# Mutating an antibody Fv against dTDP-4-dehydrorhamnose 3,5-epimerase

The target was dTDP-4-dehydrorhamnose 3,5-epimerase from Actinomycetes.

Target sequence: MPFPAHGSSPTQHADARGVFFEWFTDREFTGLAGHRFDLRQANCSVSGAGVLRGLHFAQLPPGQAKYVTCVSGSVFDVVVDIRVGSPTYGRWDAVLLDARDRRSVYLAAGLAHGFVALQDDSTVMYLCSAEYDPQREHTISATDPAIGIDWPDDHPLVVSERDRDAPTLAEVRAAGLLPAWDQT

Starting Fv, with heavy (HC) and light (LC) chains each numbered sequentially: VH: QVQLVQSGGGVVQPRRSLRLSCAASGFTFSNYDMHWVRQAPGKGLEWVAVIWSGGYTTYYADSVKGRFTVSRDNSKNTLYLQMNSLRAEDTSVYYCARGAGGFFLLLLSRSYFDTWGQGTLVTVSS VL: QPVLTQPPSASGSPGQRVTISCSGSSSKVAKRGFNWYQQLPGTAPKLLIYSNNKRPSGVPDRFSGSKSGTSASLAISGLQSEDEAVYYCAAADITSEYRIVFGGGTKLTVL

Folding the sequences together gives this model.
């Protein structure tokens, strides 16, 4: 089974005033994911070019699924499979999210998430299936060579102290914090 | 059967314009990113442009940026290349190509062309 | 910008095995895998190998691909006269600017 992450594009309706689109609907999401999204929190970040945020995940149970879009600017959005025992453990994939095609990405619980902003004022909005819990939210080093994420190098990376100092995937695994592959 | 059928080539003078078309059939066109690739006579392949499945996001090779515009009409299953300010070095066979895997299947890891049109010759000469 | 370098020509006799190399100028192009296209004289290119070593339906198993570090190799065993073509390697360079890079092509002659 490939990553439990999915992309989508909304229908966009343009006229002389601008554009309207529905970036999330229950019907479209349920068709994509096979279940309803249990919305508990919505987040927004605004980032300058070169700002890297992540990699972040929440411990299971309950974990945290995310539905991510870029409403202004563009980002290189990364998902990493961190589920111990998964056939794709430690692998990553990415999608370019922008405010032109207006793609979205759904990440099921059990994945780590991060992104780098490709433009100033890159605005990421995402829906979460669980509220923030600082005791259950963790960071993995975005530059861990064992993961090997090929971050764009158009700009010097700007990383928070927390994200810069984050443990490697192997260290987080040794601490017993990673989800197991057949968890719900 | 997946098919890409091209039209619109010809001989034009420098600084003039030409529009190429690529008609798609046998697949859900709106699920796929689409590309243009060209080949100058006796030379290798050169990637020209991509348009994402939604029809809004485009990227171009540096050699054509600002002069060429890729577009698509998902209701007509057709891809276009508008070539303005043509130069002699734009003389090539132009191919349309389907980006493999579609948008919804781990998109950035799928950057190869599984279907090509037959090619359309554009000759720019004074 | 990354470059993919191929020998301009290769040759072999029918029944023999020939390999065609493709050297990437940086690790960035190698991360998304190498693809190979066959272009027979007077025709459009055709996908031969994708994701380093996978064959699409209809491509004979005598065509194989491999990757080592930033380099890729196409092997053709049991060489046949219809294999006379130009072979291109390709890879994606996906950063803030999406682009596809082709090698210069290798003209294979069957002796």
């Amino acid at each position: 089974m490939p990553f439990p992450a999915h992309g989508s594009s909304p229908t966009q309706h343009a006229d002389a005033r601008g554009v309207f689109f529905e970036w999330f609907t229950d019907r479209e999401f349920t068709g994509l994911a096979g279940h309803r999204f249990d919305l508990r929190q919505a987040n927004c970040s605004v980032s300058g070019a070169g700002v890297l945020r992540g990699l972040h995940f929440a411990q299971l149970p309950p974990g945290q699924a995310k539905y991510v879009t870029c409403v202004s600017g563009s980002v290189f959005d990364v998902v990493v499979d961190i589920r111990v025992g998964s056939p794709t453990y430690g692998r990553w994939d990415a999608v370019l999210l922008d405010a032109r095609d207006r793609r979205s990405v759904y990440l099921a619980a059990g994945l780590a998430h991060g992104f780098v902003a490709l433009q100033d004022d890159s605005t990421v909005m995402y829906l979460c299936s669980a509220e923030y819990d600082p005791q259950r939210e963790h960071t993995i080093s975005a530059t861990d060579p064992a993961i090997g994420i090929d971050w764009p190098d158009d700009h010097p990376l700007v990383v928070s102290e927390r994200d810069r100092d984050a443990p490697t995937l192997a260290e987080v695994r040794a601490a017993g914090l990673l989800p197991a592959w057949d968890q719900t | 059967q997946v098919q890409l059928v091209q039209s619109g080539g010809g001989v034009v003078q420098p600084r003039r314009s030409l529009r190429l078309s690529c008609a798609a059939s046998g697949f859900t066109f709106s699920n796929y990113d689409m590309h243009w690739v060209r080949q100058a006579p006796g030379k290798g392949l050169e990637w020209v442009a991509v348009i994402w499945s939604g029809g809004y996001t485009t990227y171009y090779a540096d050699s054509v940026k600002g002069r060429f515009t890729v577009s698509r009409d998902n209701s007509k299953n057709t891809l276009y290349l508008q070539m303005n300010s043509l130069r002699a070095e734009d003389t090539s066979v132009y191919y349309c190509a389907r980006g493999a895997g579609g948008f919804f299947l781990l998109l950035l890891s799928r950057s190869y062309f599984d279907t090509w049109g037959q090619g359309t010759l554009v000759t720019v000469s004074s | 910008q990354p470059v993919l370098t191929q020998p301009p020509s290769a040759s072999g006799s029918p029944g023999q095995r020939v390999t065609i190399s493709c050297s990437g100028s940086s690790s960035k192009v190698a991360k998304r895998g190498f693809n190979w296209y066959q272009q027979l004289p007077g025709t459009a290119p055709k996908l031969l190998i994708y994701s380093n070593n996978k064959r699409p339906s209809g491509v004979p198993d005598r065509f194989s691909g491999s990757k080592s570090g930033t380099s890729a190799s196409l092997a053709i065993s049991g060489l046949q006269s219809e294999d006379e073509a130009v072979y291109y390697c390709a890879a994606a360079d996906i950063t803030s600017e999406y682009r596809i890079v082709f090698g210069g092509g290798t003209k294979l002659t069957v002796l």

All structures and changes in binding described here were predicted by computation, and none was measured.

## LC Asp93 to Phe

The first mutant changed LC Asp93, a CDR-L3 residue with no stable hold on the target, to Phe. The modelled interaction became much stronger, and this mutant became the incumbent, the design to build on and compare against.

LC Phe93 made no lasting contact either, but its neighbour LC Ile94 now packed against target Phe76. The benefit was probably indirect, with the exchange of a charge for an aromatic ring altering how the loop sat.

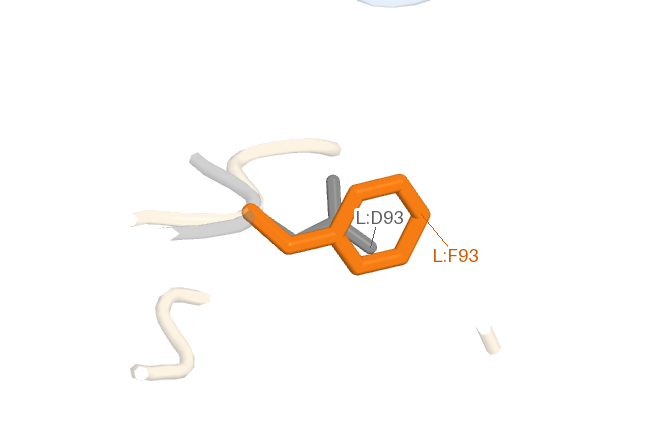
LC Asp93 to Phe, with the old side chain gray and the new one orange; target residues, blue in other close-ups, were too distant to draw. These views use one predicted model apiece and draw its polar contacts as dashes; the text follows the consensus of the predictions, so the two can differ.

## HC Ala100 to Pro, LC Lys31 to Arg and LC Gly33 to Pro

HC Ala100 and LC Gly33, neither in steady contact with the target, both became Pro. In CDR-L1, LC Lys31, which lay against target Asp150, became Arg. The combination was predicted to be helpful and was carried forward.

LC Arg31 rested on target Gly148 and hydrogen-bonded to its backbone. In CDR-H3, HC Leu107 gained a backbone hydrogen bond with target Ala94 and packing against target Leu96, while HC Leu108 reached target Trp92. The prolines formed no stable contacts but may have stiffened their loops. The individual contributions could not be separated.

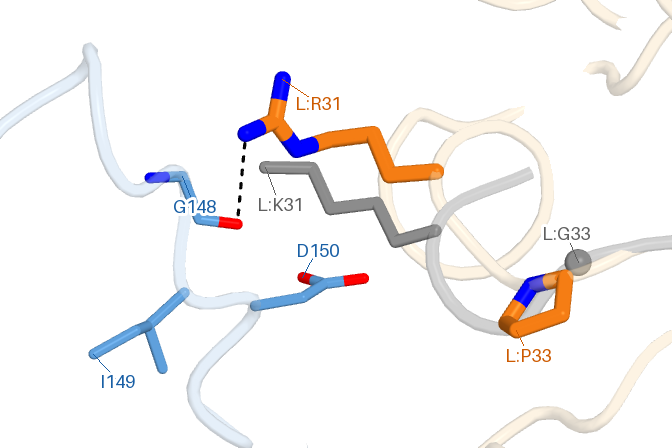
LC Lys31 to Arg and LC Gly33 to Pro, with target Gly148, Ile149 and Asp150.

## HC Asp33 to Thr, HC Leu106 to Met and LC Thr95 to Ser

HC Asp33 in CDR-H1, the salt-bridge partner of target Arg103, became Thr. HC Leu106, packed against target Asp93, became Met, and LC Thr95, against target Asp154, became Ser. The modelled interaction weakened greatly, so the incumbent stayed.

HC Thr33 only grazed target Arg103, against which HC Met106 now packed. LC Ser95 hydrogen-bonded to target Asp154, and HC Leu107 lost its recently gained contacts. Loss of the salt bridge was a likely cause, since a neutral hydroxyl cannot replace a carboxylate's charge.

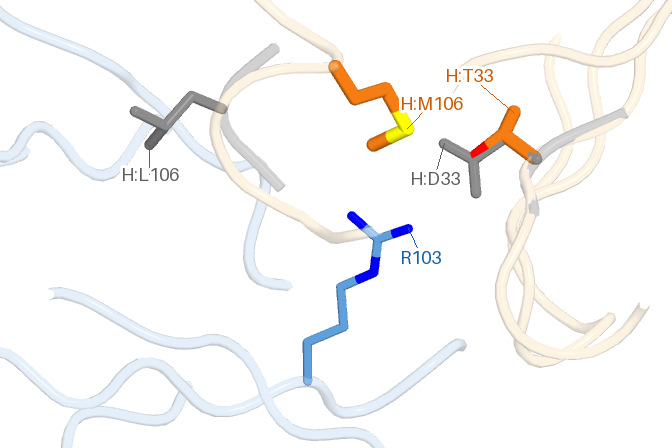
HC Leu106 to Met and HC Asp33 to Thr near target Arg103, with the old binder overlaid on the new pose.

## HC Tyr56 to Gln, HC Thr57 to Asn and LC Arg31 to His

In CDR-H2, HC Tyr56 lay against target Gln12, Arg100 and Asp101, and HC Thr57 hydrogen-bonded to target Asp98 and Asp101. They became Gln and Asn, while LC Arg31, the partner of target Gly148, became His. This set was predicted to be very harmful.

All three replacements found hydrogen bonds, LC His31 doing so with the backbone of target Pro145 and Ile147. However, the packing on target Gln12 disappeared, as did backbone hydrogen bonds from HC Gly54 to target Asp101 and from LC Ser96 to target Asp154. The new polar contacts apparently did not make up for the original fit.

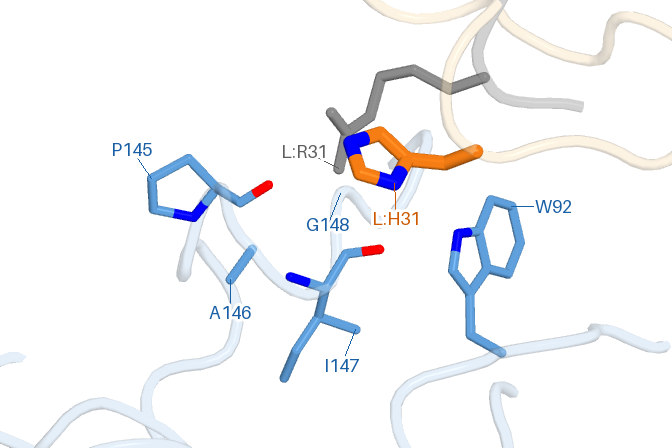
LC Arg31 to His near target Trp92 and Pro145 through Gly148, with the old binder overlaid on the new pose.

## HC Thr58 to Trp

HC Thr58, which only brushed target Arg100, was changed to Trp. The modelled interaction got weaker, and the mutation was dropped.

The large ring engaged target Arg100 no more than Thr had. Elsewhere, HC Arg110 came close to the like-charged target Arg103, and LC Lys28 lost a salt bridge with target Asp150. The added bulk may have nudged the Fv into a poorer arrangement of charges.

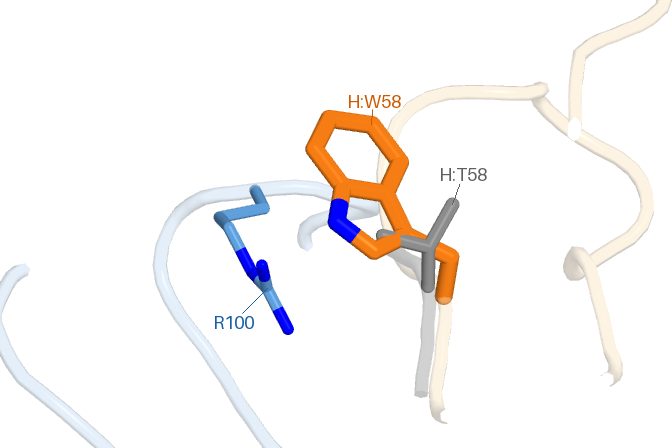
HC Thr58 to Trp, with target Arg100.

## HC Gly54 to Phe, HC Leu107 to Ile and HC Leu108 to Pro

HC Gly54, HC Leu107 and HC Leu108 used their backbones to hydrogen-bond to target Asp101, Ala94 and Asp93, respectively. They were replaced by Phe, Ile and Pro. The predicted harm was large, and the incumbent remained.

The mutant could not be placed reliably on the target, so no contacts could explain the result. In general, Pro removes a backbone NH and Phe disfavors conformations open to Gly, and either might have distorted a binding loop.

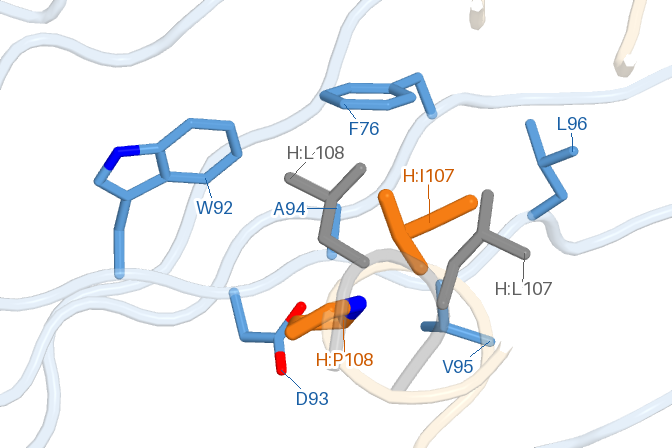
HC Leu107 to Ile and HC Leu108 to Pro, overlaid on the earlier pose with target Phe76 and Trp92 through Leu96.

## HC Trp52 to His, HC Phe103 to Leu and LC Thr95 to Phe

HC Trp52, which covered target Asp101 and Arg103, became His. HC Phe103, paired backbone to backbone with target Gly7, became Leu, and LC Thr95, beside target Asp154, became Phe. The result was a far weaker modelled interaction.

Again, no trustworthy arrangement of the complex emerged. Shrinking two aromatic residues may have cost packing, or the new ring may have crowded CDR-L3, but both ideas were conjecture.

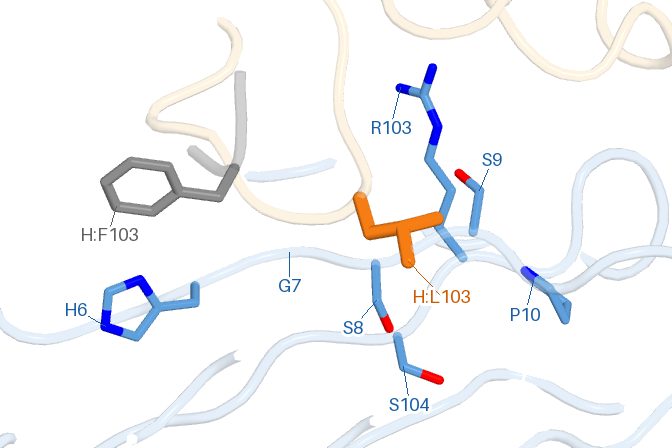
HC Phe103 to Leu, overlaid on the earlier pose with target His6 through Pro10, Arg103 and Ser104.

## LC Arg31 to Ile

LC Arg31, hydrogen-bonded to the backbone of target Gly148, was changed on its own to Ile. The mutation was predicted to be harmful and was not kept.

LC Ile31 made only glancing contact with target Asp150. A short, branched hydrocarbon has no side-chain hydrogen-bond donor, which suggested that the reach and polar tip of Arg were useful here.

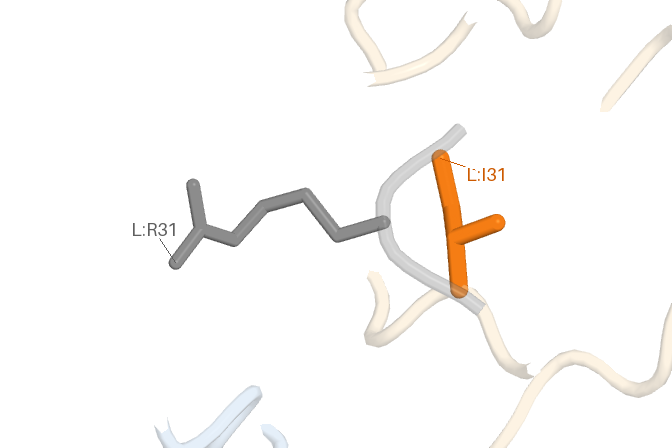
LC Arg31 to Ile, with the old binder overlaid on the new pose and no target residue near enough to draw.

## HC Leu105 to Gly, LC Arg31 to Lys and LC Pro33 to Gly

HC Leu105, lying against target Gly7 and Arg103, became Gly. LC Arg31, on target Gly148, and LC Pro33, without a stable contact, reverted to Lys and Gly. The modelled interaction weakened, leaving the incumbent in place.

HC Gly105 and LC Gly33 held no steady contacts, and LC Lys31 returned to target Asp150. HC Leu106 moved to target Gly7 and Arg103, while HC Leu107 let go of target Ala94 and Leu96. Either a looser CDR-H3 or the reversal in CDR-L1 could have been responsible.

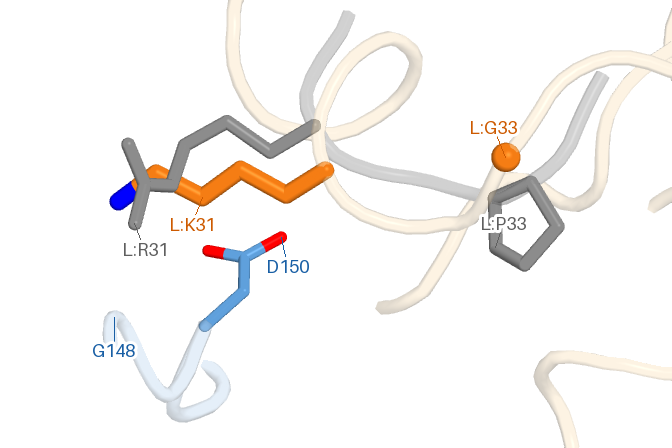
LC Arg31 to Lys and LC Pro33 to Gly, with target Gly148 and Asp150.

## HC Ser53 to Asp, HC Tyr56 to Thr and HC Thr57 to Asn

HC Ser53, in faint contact with target Ser9, Asp101 and Arg103, became Asp. HC Tyr56 and HC Thr57, which gripped the target loop around Asp101, became Thr and Asn. Together the mutations were predicted to be severely harmful.

HC Asp53 formed a salt bridge with target Arg103, but the Tyr ring's packing was gone, HC Gly54 lost its hydrogen bond to target Asp101, and HC Arg110 approached target Arg103. The added bridge apparently could not offset these changes. Both mutants that replaced HC Tyr56 and HC Thr57 lost that same backbone bond, suggesting that the pair helped seat CDR-H2.

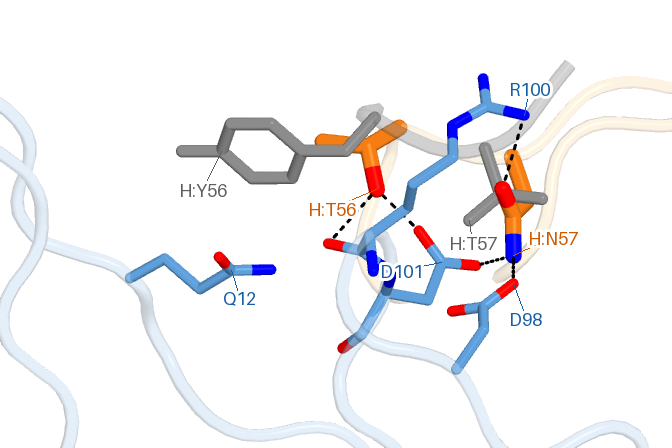
HC Thr57 to Asn and HC Tyr56 to Thr, with target Gln12, Asp98, Arg100 and Asp101.

## HC Ser53 to Ala, HC Gly54 to Lys and HC Leu108 to Pro

The lightly engaged HC Ser53 became Ala, and HC Gly54, bonded to target Asp101, became Lys. HC Leu108, which touched target Trp92 and Asp93, became Pro. The modelled interaction was much weaker than the incumbent's.

HC Ala53 had no lasting contact, while HC Lys54 leaned on target Ser9 and HC Pro108 on target Val95. The backbone hydrogen bonds at HC positions 54, 107 and 108 were all lost, which pointed to altered loop shapes without singling out one mutation.

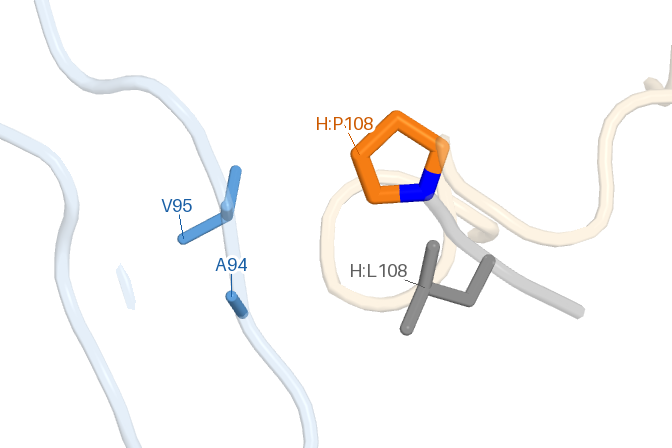
HC Leu108 to Pro near target Ala94 and Val95, with the old binder overlaid on the new pose.

## HC Asp33 to Ser

HC Asp33, salt-bridged to target Arg103, was mutated alone to Ser. This was predicted to be highly harmful, and the Asp was retained.

HC Ser33 made no stable contact. HC Trp52 also came off target Arg103, HC Thr57 came off target Arg100, and LC Lys28 lost its bridge to target Asp150. In line with the earlier Thr substitution, this single mutation suggested that the charge pair anchored the surrounding interface.

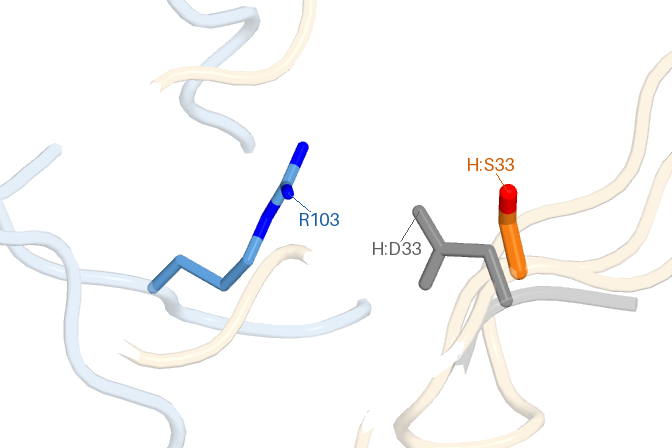
HC Asp33 to Ser, with target Arg103.

## HC Gly54 to His, HC Phe103 to Ser and LC Tyr98 to Thr

HC Gly54 and HC Phe103, whose backbones bonded to target Asp101 and Gly7, became His and Ser. LC Tyr98, resting on target Leu96, became Thr. The modelled interaction weakened sharply.

The mutant's position was too uncertain for its contacts to be read. Every mutant with a larger residue at HC position 54 had fared very poorly, consistent with a need for Gly, although each also carried other mutations.

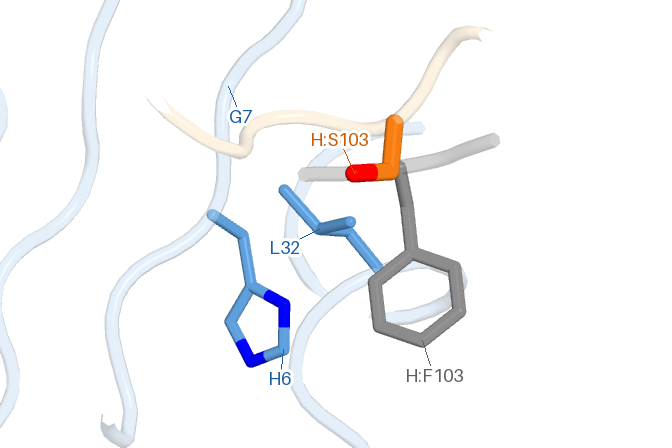
HC Phe103 to Ser, overlaid on the earlier pose with target His6, Gly7 and Leu32.

## HC Leu107 to Phe, HC Ser111 to Gly and LC Lys54 to Glu

HC Leu107, which met a target strand at Ala94 and Leu96, became Phe. HC Ser111 in CDR-H3 and LC Lys54 in CDR-L2, both without steady contacts, became Gly and Glu. The modelled interaction got stronger, and this mutant became the incumbent.

The Fv shifted on the target. HC Phe107 spread over target Val79, Asp81, Trp92 and Asp93, and its backbone hydrogen-bonded to target Arg91 and Asp93. HC Gly102 gained a backbone pairing with target Ser9, although some packing was lost, including HC Leu108 on target Trp92. The broad ring plausibly suited this sheet surface, but HC Gly111 and LC Glu54, still without stable contacts, may have helped indirectly.

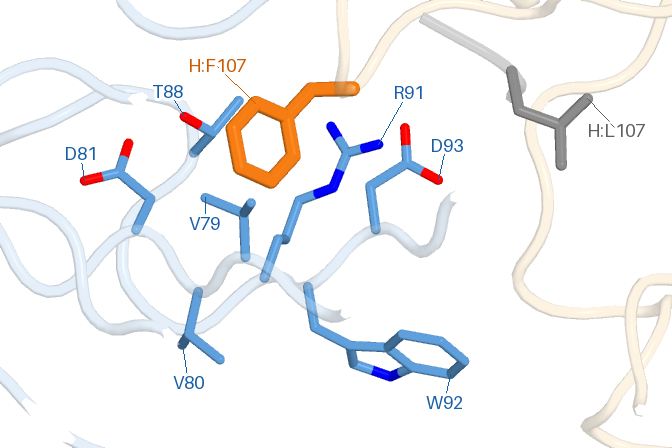
HC Leu107 to Phe near target Val79, Asp81, Arg91, Trp92 and Asp93, with the old binder overlaid on the new pose.

## HC Gly55 to Ser, HC Phe104 to Tyr and LC Tyr98 to Phe

HC Phe104, which lay against target Gly7, Val95 and Arg103, became Tyr. HC Gly55 and LC Tyr98, just grazing target Asp101 and Leu96, became Ser and Phe. The set was predicted to be harmful and was discarded.

The Fv moved again. HC Tyr104 kept the backbone bond with target Gly7 but packed against target His6 instead. CDR-H3 gained contacts elsewhere, yet HC Asp33 lost its salt bridge and HC Trp52 left target Leu96 and Asp101. Chemically modest changes seemed to have dislodged the anchor at target Arg103.

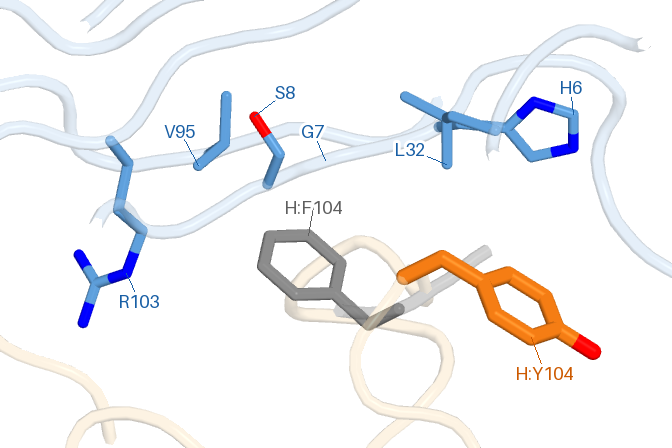
HC Phe104 to Tyr, with target His6, Gly7, Ser8, Leu32, Val95 and Arg103.

## The resulting design

The best design carried HC Ala100 to Pro, HC Leu107 to Phe, HC Ser111 to Gly, LC Lys31 to Arg, LC Gly33 to Pro, LC Lys54 to Glu and LC Asp93 to Phe. Its modelled interaction was far stronger than the starting Fv's, and its interface was predicted with confidence.

Final sequence: VH: QVQLVQSGGGVVQPRRSLRLSCAASGFTFSNYDMHWVRQAPGKGLEWVAVIWSGGYTTYYADSVKGRFTVSRDNSKNTLYLQMNSLRAEDTSVYYCARGPGGFFLLFLSRGYFDTWGQGTLVTVSS VL: QPVLTQPPSASGSPGQRVTISCSGSSSKVARRPFNWYQQLPGTAPKLLIYSNNERPSGVPDRFSGSKSGTSASLAISGLQSEDEAVYYCAAAFITSEYRIVFGGGTKLTVL

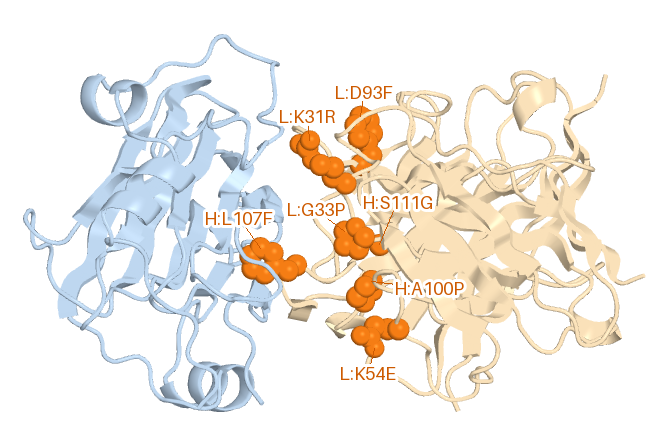
The whole final complex, with the target pale blue, the binder pale orange and side chains that differ from the start as orange spheres.

## What the target wanted from a binder

The predictions most clearly favored a carboxylate at HC position 33, facing target Arg103. Around it they favored keeping CDR-H2 intact, with aromatic HC Trp52 and HC Tyr56 for packing, and HC Gly54 and HC Thr57 for hydrogen bonds at target Asp101. In CDR-H3 they favored Phe at HC positions 103, 104 and 107, on a backbone free to hydrogen-bond to the target's strands. These CDR-H2 and CDR-H3 preferences rested on combined mutations and were less certain.

Single mutations supported a long hydrogen-bond donor, Arg, at LC position 31 near target Gly148, and Phe over Asp at LC position 93, despite its lack of direct contact.

The predictions argued against neutralizing HC Asp33 or placing Trp at HC position 58 and, more tentatively, against large residues at HC position 54 or Pro at HC position 108. Above all, they favored adding contacts while preserving the salt bridge to target Arg103 and the hold on the neighbouring target loop.